User: The target is bacterial cyclic pyranopterin monophosphate synthase.

Target sequence: MSLTRKLHVISQELKAHREARRAAGCLEILILYVTTHCNLRCGHCFYADNLNDGTQDLPPDRVRTIFQTMPFIREEIAITGGEPFLHRKLPELVRHIHDSPSSRDIQINTNGWYVDRTVGYCRDMQGWNRKRISIQISLDGLEKTHDAIRGMPGSFQKAMATASELRKLAHYSEPGFFTPVFLMIVNRDNYQDIRPLSELIRKEFGICLGLELVRGTDFSAWGIPEDIQEKSYNPPEIPLPPEAAWDSIYAEVRAMNREMDYPFRLFLSKFREQFEMLRKKRSRVRCVAPDGITPVIYSNGDVAVCEFSRPFANLAGFEDNFMALWNSPQSLAQREKLRCCSCTHACFLVPSMRRNLRSNLRLLVDL

Starting minibinder: VEFNDDYAVIEFNFGGRPFRVEVDLSIFFDDDDYYDDYNDDLYELLRYLLSNEDFILDFIIFYLMYETGDFDLFLDLLR

A model of the two together, with the target as the first chain:
Amino acid sequence: MSLTRKLHVISQELKAHREARRAAGCLEILILYVTTHCNLRCGHCFYADNLNDGTQDLPPDRVRTIFQTMPFIREEIAITGGEPFLHRKLPELVRHIHDSPSSRDIQINTNGWYVDRTVGYCRDMQGWNRKRISIQISLDGLEKTHDAIRGMPGSFQKAMATASELRKLAHYSEPGFFTPVFLMIVNRDNYQDIRPLSELIRKEFGICLGLELVRGTDFSAWGIPEDIQEKSYNPPEIPLPPEAAWDSIYAEVRAMNREMDYPFRLFLSKFREQFEMLRKKRSRVRCVAPDGITPVIYSNGDVAVCEFSRPFANLAGFEDNFMALWNSPQSLAQREKLRCCSCTHACFLVPSMRRNLRSNLRLLVDL
Amino acid sequence: VEFNDDYAVIEFNFGGRPFRVEVDLSIFFDDDDYYDDYNDDLYELLRYLLSNEDFILDFIIFYLMYETGDFDLFLDLLR
Repeated sequence: MSLTRKLHVISQELKAHREARRAAGCLEILILYVTTHCNLRCGHCFYADNLNDGTQDLPPDRVRTIFQTMPFIREEIAITGGEPFLHRKLPELVRHIHDSPSSRDIQINTNGWYVDRTVGYCRDMQGWNRKRISIQISLDGLEKTHDAIRGMPGSFQKAMATASELRKLAHYSEPGFFTPVFLMIVNRDNYQDIRPLSELIRKEFGICLGLELVRGTDFSAWGIPEDIQEKSYNPPEIPLPPEAAWDSIYAEVRAMNREMDYPFRLFLSKFREQFEMLRKKRSRVRCVAPDGITPVIYSNGDVAVCEFSRPFANLAGFEDNFMALWNSPQSLAQREKLRCCSCTHACFLVPSMRRNLRSNLRLLVDL
Repeated sequence: VEFNDDYAVIEFNFGGRPFRVEVDLSIFFDDDDYYDDYNDDLYELLRYLLSNEDFILDFIIFYLMYETGDFDLFLDLLR
């Protein structure tokens, strides 16, 4: 890595560290489940036991009401669920979030199967310029590996087609709007595909492949009291890569960061921290979820402090007033129970690492 | 490199010129208790970085940006 690039990375991460420390108490990320419907049953899906359970989709009007009291969210609102593009009113739902003052960034996470619907919904959102809307497309390997993990032949081709069409749409939009991003959930069956898939995505789209480690409450979280642990948040079939591969996975990601001019920051340090946690069954990074900055809202209105803890209340009991629920005694009580837990879940670990001076200093080793 | 609990003395060459920097290590220690052995972990990381020639310049840049709060100054100087 060139000296200029190292300085740029260090400068950005220290700036982010100071801003995060100054923003104490502000929400960082909202995870919003909009549906339990999904067309796939992926072997690494941590939501698999909750998919297609008859829960009604989150109504757009309910989202409008919830967001009337939603405070500012510093990083992003992550729209997820089963498959968000199965929500028949997704553009209307996103419109209410877009028009609220609650964040500048919306990310919609998709398996990419519904090429025409995804592109059509995004086209309906063109010209919406108050918040950036990005589309995260899941890719779990090269074609054979991806289709096997997703359990649906043609999934890779559909995901790539969706990304290609979204790139065209992004070209005629504001910079950073509708630009496809890719996320690979690294697991036992696909860790050998990290480099070849990263090379393919860089060649075809000129962007970097995002990488997250597969997670589940039974194997990637520790210290959660038994009575509030979310028991269903586990992949049905495909677990972690074998421990013998962990050091080589880290070394490969680090090599790609240097060879491909990859913009890996806390992302690379995250992998090292995750593997250390898995070996020691304990984090050296205090989790921020007890600080109440990472809420989770499920499609039925249930709210949790994190995805590894059970919901503590439902918004219906608070007339869908998010701040009334979030400041409630029930919320504070659950946060207190989570003060000593540890986990590898990136949505909670990355905000925690950003606030941790040791994590920022360790970037000097990882770069 | 020479250091103790409160400071490190670093000597290095940059641009063909010798430099000597005294680093106040106490600025890295936080009154917030992240976990039981946070300060010990931080000391071990500092020892690793300061004992490895590959990281000396990177650490000095990190230290100066962190200490001054001027995250853009060194980028401007390299242009």

Reply: All structures and effects here come from comparing computed predictions of the complex, not from measurements.

User: Is the binder replacement Tyr34→Asp likely to hurt the interaction?

Reply: No, predicted binding stays about the same. This loop tyrosine only grazes the target's Asn356, and aspartate finds no lasting partner, so little seems to be at stake. The starting design remains the parent.

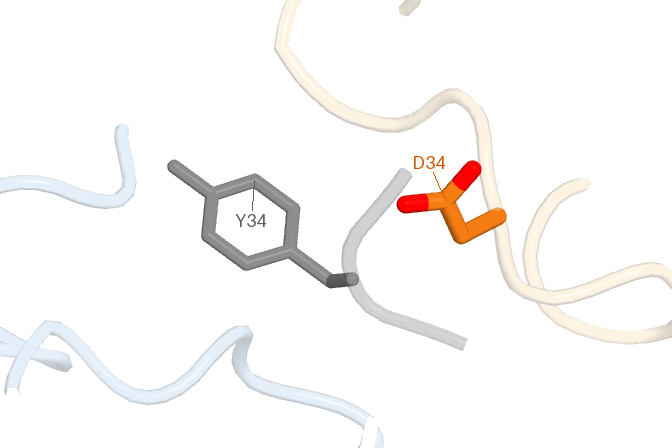
Tyr34→Asp, with the old binder laid onto the new pose, the old side chain gray and the new one orange; target residues, blue in close-ups, are too distant to appear. Only one of the repeated predictions is pictured each time, with dashes for its possible hydrogen bonds; the text goes by what most predictions agree on, which may be fewer bonds.

User: True or false: Tyr34→Glu with Asp41→Tyr would boost affinity.

Reply: False; predicted affinity drops, so the parent stays. Glu34 makes no steady contact. In helix 1, Tyr41 still lies against the target's Arg284 but trades the salt bridge there for a hydrogen bond to Arg282. Losing that charge pair may matter, though neither replacement is tested alone.

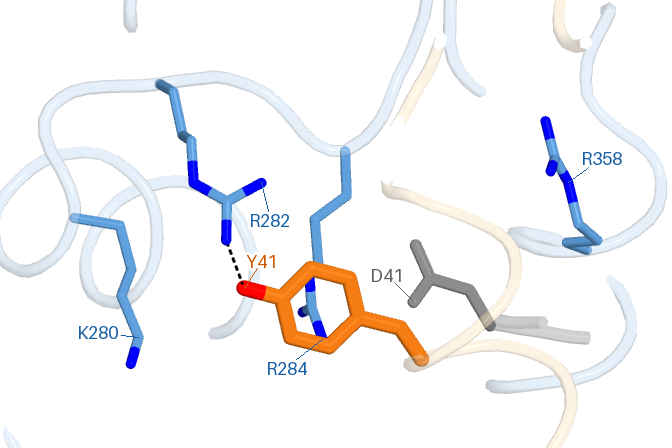
Asp41→Tyr beside the target's Lys280, Arg282, Arg284 and Arg358.

User: Does Leu45→Met with Ile61→Val push affinity up or down?

Reply: Down, in the prediction, and neither is kept. Met45 in helix 1 still meets the target's Leu361 and Arg362, and Val61 in helix 2 still meets its Leu7. Elsewhere, the binder's Met65 loses target Leu14 and its Phe71 loses a backbone hydrogen bond to target Ser11, suggesting a disturbed fit.

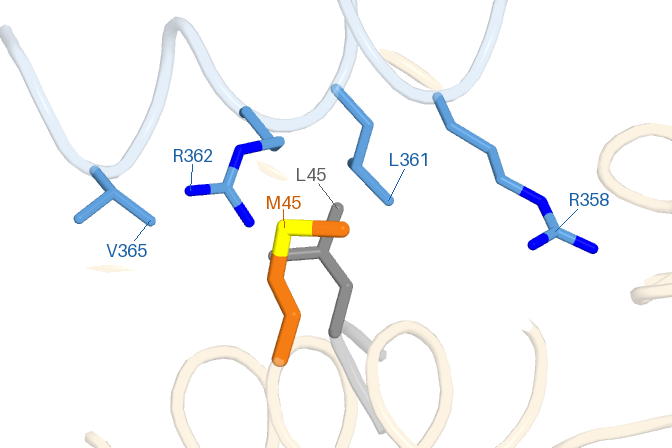
Leu45→Met among the target's Arg358, Leu361, Arg362 and Val365.

User: Report the expected outcome of Glu67→Gln relative to the parent.

Reply: Likely improved, and this variant becomes the parent. Neither side chain at this helix 2 position holds a target contact, although the binder's Asp33 gains a salt bridge to target Arg358. Removing a charge from a very acidic binder might help, but the contacts give no direct explanation.

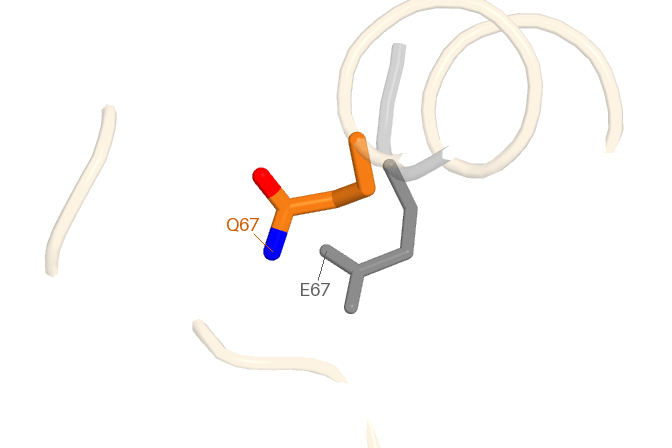
Glu67→Gln, with no target residue near enough to draw.

User: Does Tyr35→Trp with Leu49→Asn leave binding unchanged?

Reply: No, modelled binding goes down, and the parent stands. Loop residue Trp35 spreads along the target's Arg282, Ser283 and Arg284. In helix 1, Leu49 rests against target Leu361 and Leu364, whereas Asn49 merely brushes Val365. A polar amide plausibly suits that greasy patch poorly, though the tryptophan may share the blame.

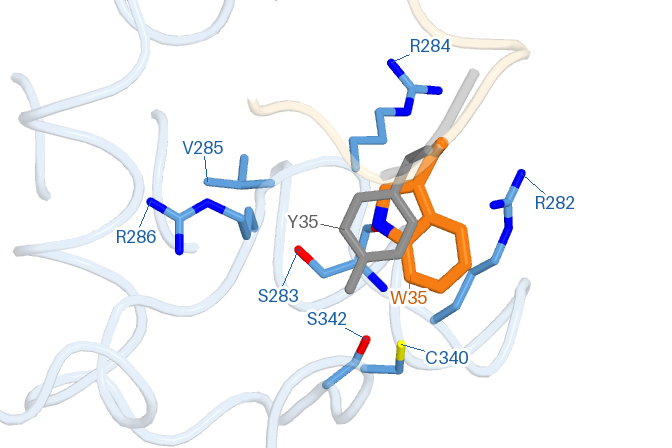
Tyr35→Trp near the target's Arg282 to Arg286, Cys340 and Ser342.

User: Does Phe62→Met do anything to binding at all?

Reply: Yes, it is predicted to weaken it greatly, and it is dropped. From helix 2, Phe62 nestles among the target's Ile10, Leu14, Leu357, Asn360, Leu361 and Leu364. With methionine, no reliable binding arrangement emerges. A slim, flexible chain probably cannot fill this hollow as the ring does.

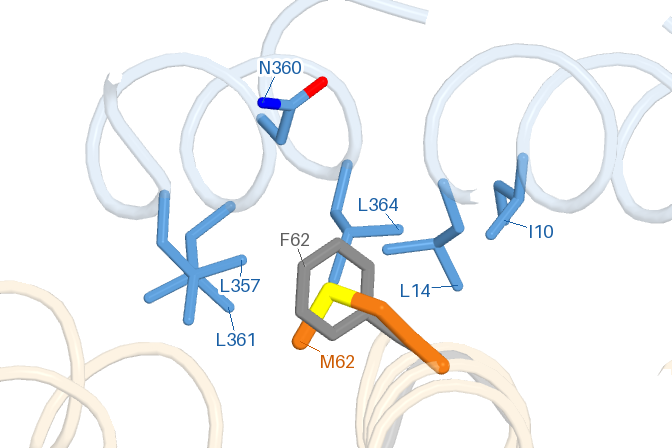
Phe62→Met amid the target's Ile10, Leu14, Leu357, Asn360, Leu361 and Leu364.

User: Is Phe28→Arg with Phe55→Thr likely to hurt the interaction?

Reply: Yes, the predicted loss is large, so the parent stays. Loop residue Phe28 covers the target's Leu357 and Leu361, while Phe55 in helix 2 touches its Val365. The variant cannot be placed on the target with confidence. Putting a charge against leucines is a plausible cause, but the two effects are not separated.

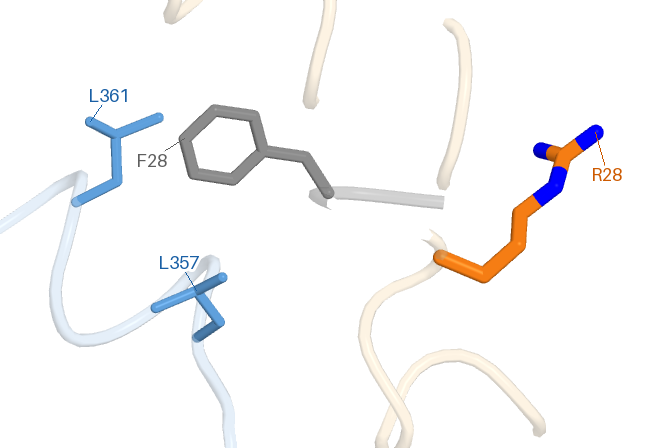
Phe28→Arg, with the variant laid onto the parent's pose, by the target's Leu357 and Leu361.

User: True or false: Tyr38→Ser with Phe55→Lys would boost affinity.

Reply: True, computed affinity rises, and both join Gln67 in the parent. Loop residue Tyr38 lies along the target's Arg282 to Arg284, whereas Ser38 only skims Arg358. Lys55 exchanges contact with target Val365 for a hydrogen bond to the Leu364 backbone, despite approaching the positive Arg254. The binder's Asp32 gains a salt bridge to target Arg21, and its Asp33 swaps target Arg358 for a backbone hydrogen bond to Arg286. The loop may settle better, though neither replacement can take sole credit.

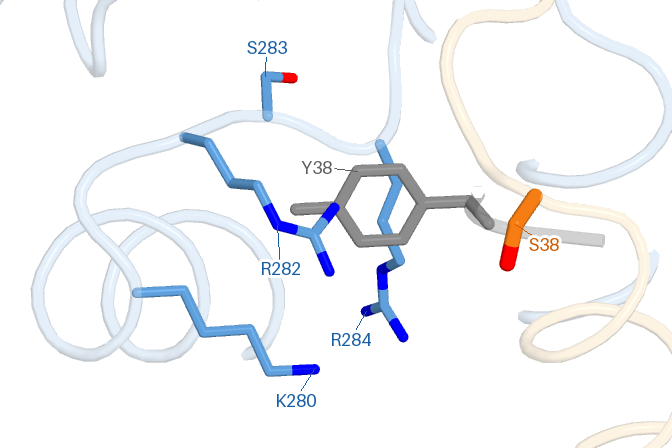
Tyr38→Ser with the target's Lys280, Arg282, Ser283 and Arg284.

User: Which way does Phe28→Leu with Ile61→Leu push affinity?

Reply: Down, by prediction, and neither is kept. Leu28 retains the ring's target partners, Leu357 and Leu361, while Leu61 holds target Leu7 but loses Ile10. The binder's Met65 and Phe74 also lose contacts, so shape seems to matter as well as hydrophobicity.

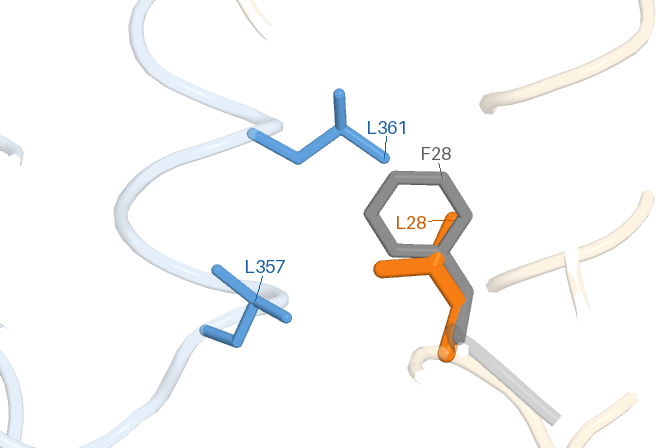
Phe28→Leu next to the target's Leu357 and Leu361.

User: Give the expected outcome of Asp58→Ile against the parent.

Reply: Likely impaired, so Asp58 stays. This helix 2 aspartate forms a salt bridge with the target's Lys6, while isoleucine leans on Leu364 and Leu367 instead. The binder's loop also loses its contacts with target Arg21. The added nonpolar contact apparently fails to repay these losses.

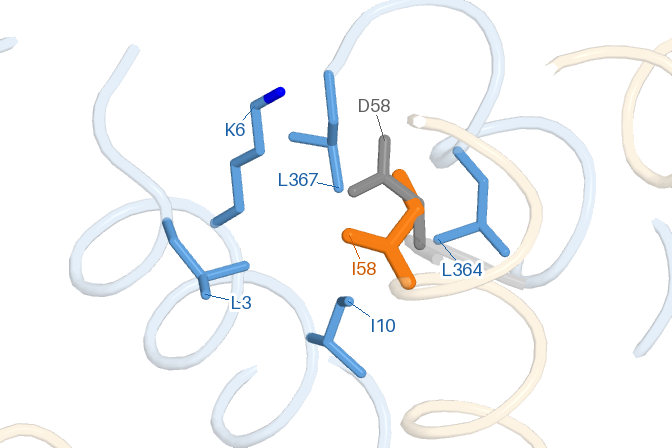
Asp58→Ile among the target's Leu3, Lys6, Ile10, Leu364 and Leu367.

User: Does Asp33→Glu leave binding unchanged?

Reply: Yes, it is essentially unchanged in the prediction, and the parent stays. Both loop residues hydrogen-bond to the target's Arg286 through their backbone, which probably makes side-chain length unimportant.

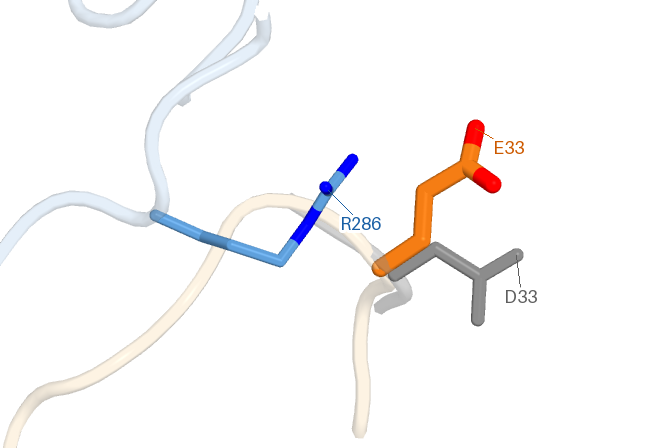
Asp33→Glu beside the target's Arg286.

User: Does Leu45→Asp with Leu46→Val do anything to binding?

Reply: Yes, it sharply weakens modelled binding, and both are discarded. Asp45 gains salt bridges to the target's Arg284 and Arg362 but gives up Leu361, which binder position 46 hardly reaches before or after. Loop contacts with target Arg21 also vanish. New charge pairs seem a poor substitute for helix 1's hydrophobic fit.

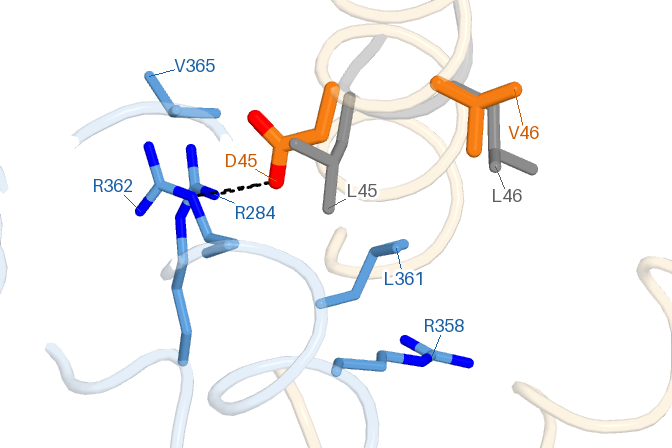
Leu45→Asp and Leu46→Val with the target's Arg284, Arg358, Leu361, Arg362 and Val365.

User: Is Leu46→Met likely to hurt the interaction?

Reply: Yes, weaker binding is expected, so Leu46 stays. Either residue only grazes the target's Leu361, but the binder's Tyr34 loses its backbone pairing with target Arg286. The local contacts do not explain the drop, and the effect may be indirect.

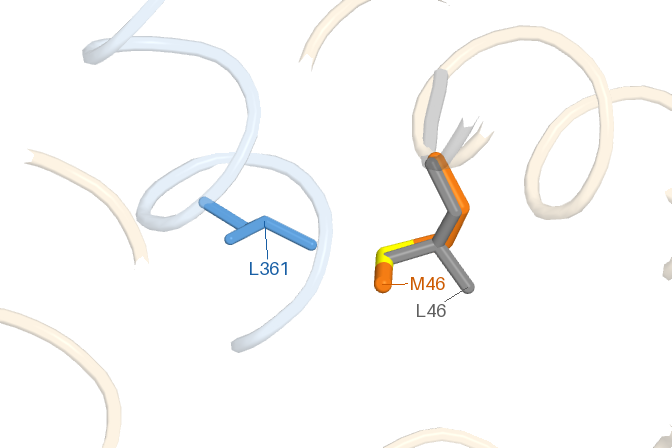
Leu46→Met near the target's Leu361.

User: True or false: Asp33→His with Leu42→Lys would raise affinity.

Reply: False; predicted affinity falls, and the parent stands. His33 moves its backbone hydrogen bond from the target's Arg286 to Arg284 and reaches Cys340 and Cys341. In helix 1, Leu42 lies against target Arg358, a contact Lys42 loses. Lysine may be unwelcome among these arginines, or the rearranged loop may fit less well.

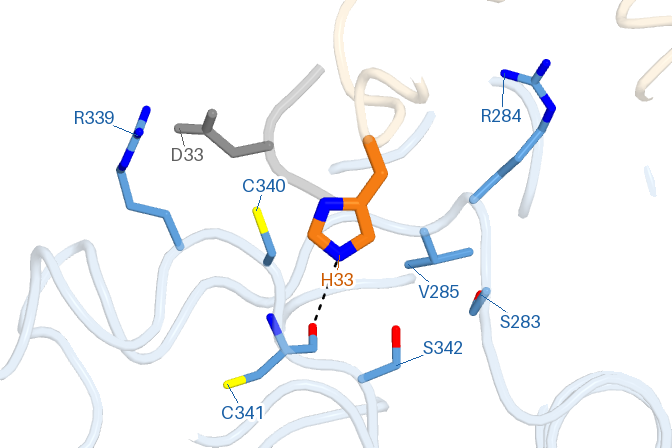
Asp33→His, with the old binder laid onto the new pose, near the target's Ser283 to Val285 and Arg339 to Ser342.

User: Does Phe71→His move affinity up or down?

Reply: Neither, the prediction suggests, so Phe71 stays. Histidine at this loop position keeps contact with the target's Leu14 and a hydrogen bond to Ser11, but lets go of Lys15 and Arg18. The binder's Asp72 also loses its salt bridge to that lysine. A ring near Leu14 and the bond to Ser11 may be enough.

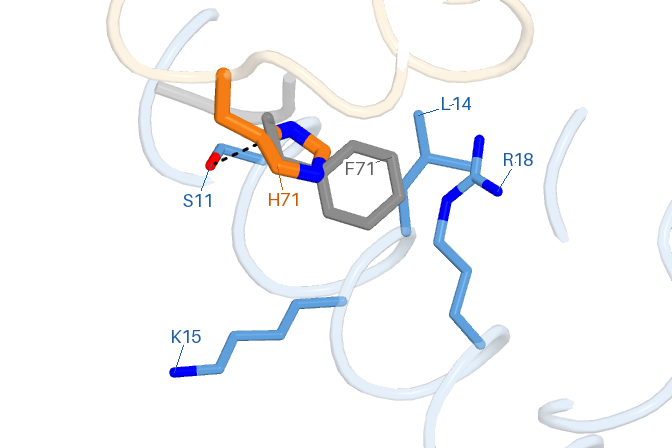
Phe71→His beside the target's Ser11, Leu14, Lys15 and Arg18.

User: Report the expected outcome of Tyr35→Arg with Leu45→Lys.

Reply: Likely much impaired, and neither is kept. Tyr35 lies against the target's Asn356 to Arg358, whereas Arg35 moves to hydrogen bonds around its Ser283 and Cys341. Lys45 loses target Leu361 and sits near the like charges of Arg284 and Arg362. Both variants with a charge at position 45 fare very poorly, which points to lost hydrophobic contact, though each carries another replacement.

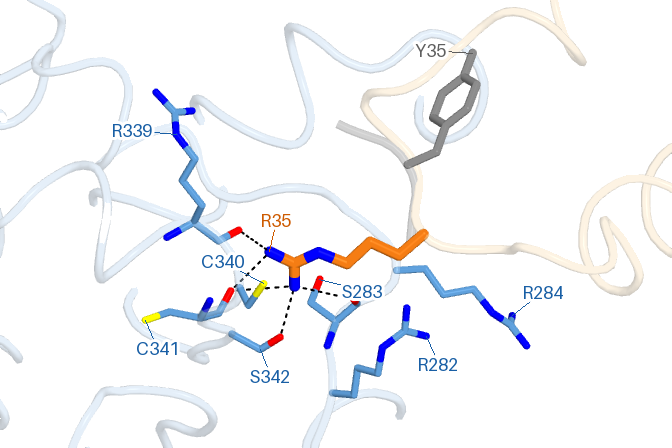
Tyr35→Arg, with the old binder laid onto the new pose, near the target's Arg282 to Arg284 and Arg339 to Ser342.

User: Which design comes out best, and what does this target want?

Reply: The best carries Tyr38→Ser, Phe55→Lys and Glu67→Gln. It is predicted to bind far better than the start, with a confidently modelled interface.

Its sequence: VEFNDDYAVIEFNFGGRPFRVEVDLSIFFDDDDYYDDSNDDLYELLRYLLSNEDKILDFIIFYLMYQTGDFDLFLDLLR

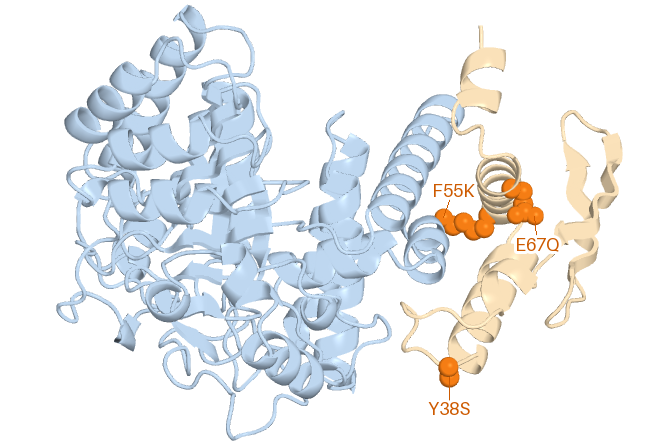
The whole final complex, with the target pale blue, the binder pale orange and side chains that differ from the start as orange spheres.

The predictions favor a hydrophobic center, most clearly the binder's aromatic Phe62 between the target's Leu14 and Leu361. Around it, binder residues Phe28, Leu45 and Leu49 cover the target's Leu357, Leu361 and Leu364, while Ile61 and Met65 cover its Leu7, Ile10 and Leu14. Support for these comes from contacts and paired replacements.

At the rim, they favor acidic binder residues facing target bases: Asp58 at Lys6, Asp32 at Arg21, and Asp37 at Arg358 and Arg362. They also favor a loop whose backbone pairs with target Arg284 and Arg286, small Ser38 together with Lys55, and neutral Gln67. The binder tolerates Glu33 or His71.

They argue against removing the Phe62 ring or the Asp58 charge, and against charged or polar residues at binder positions 28, 42, 45 and 49. Even conservative hydrophobic replacements, such as Leu46→Met, can cost predicted affinity.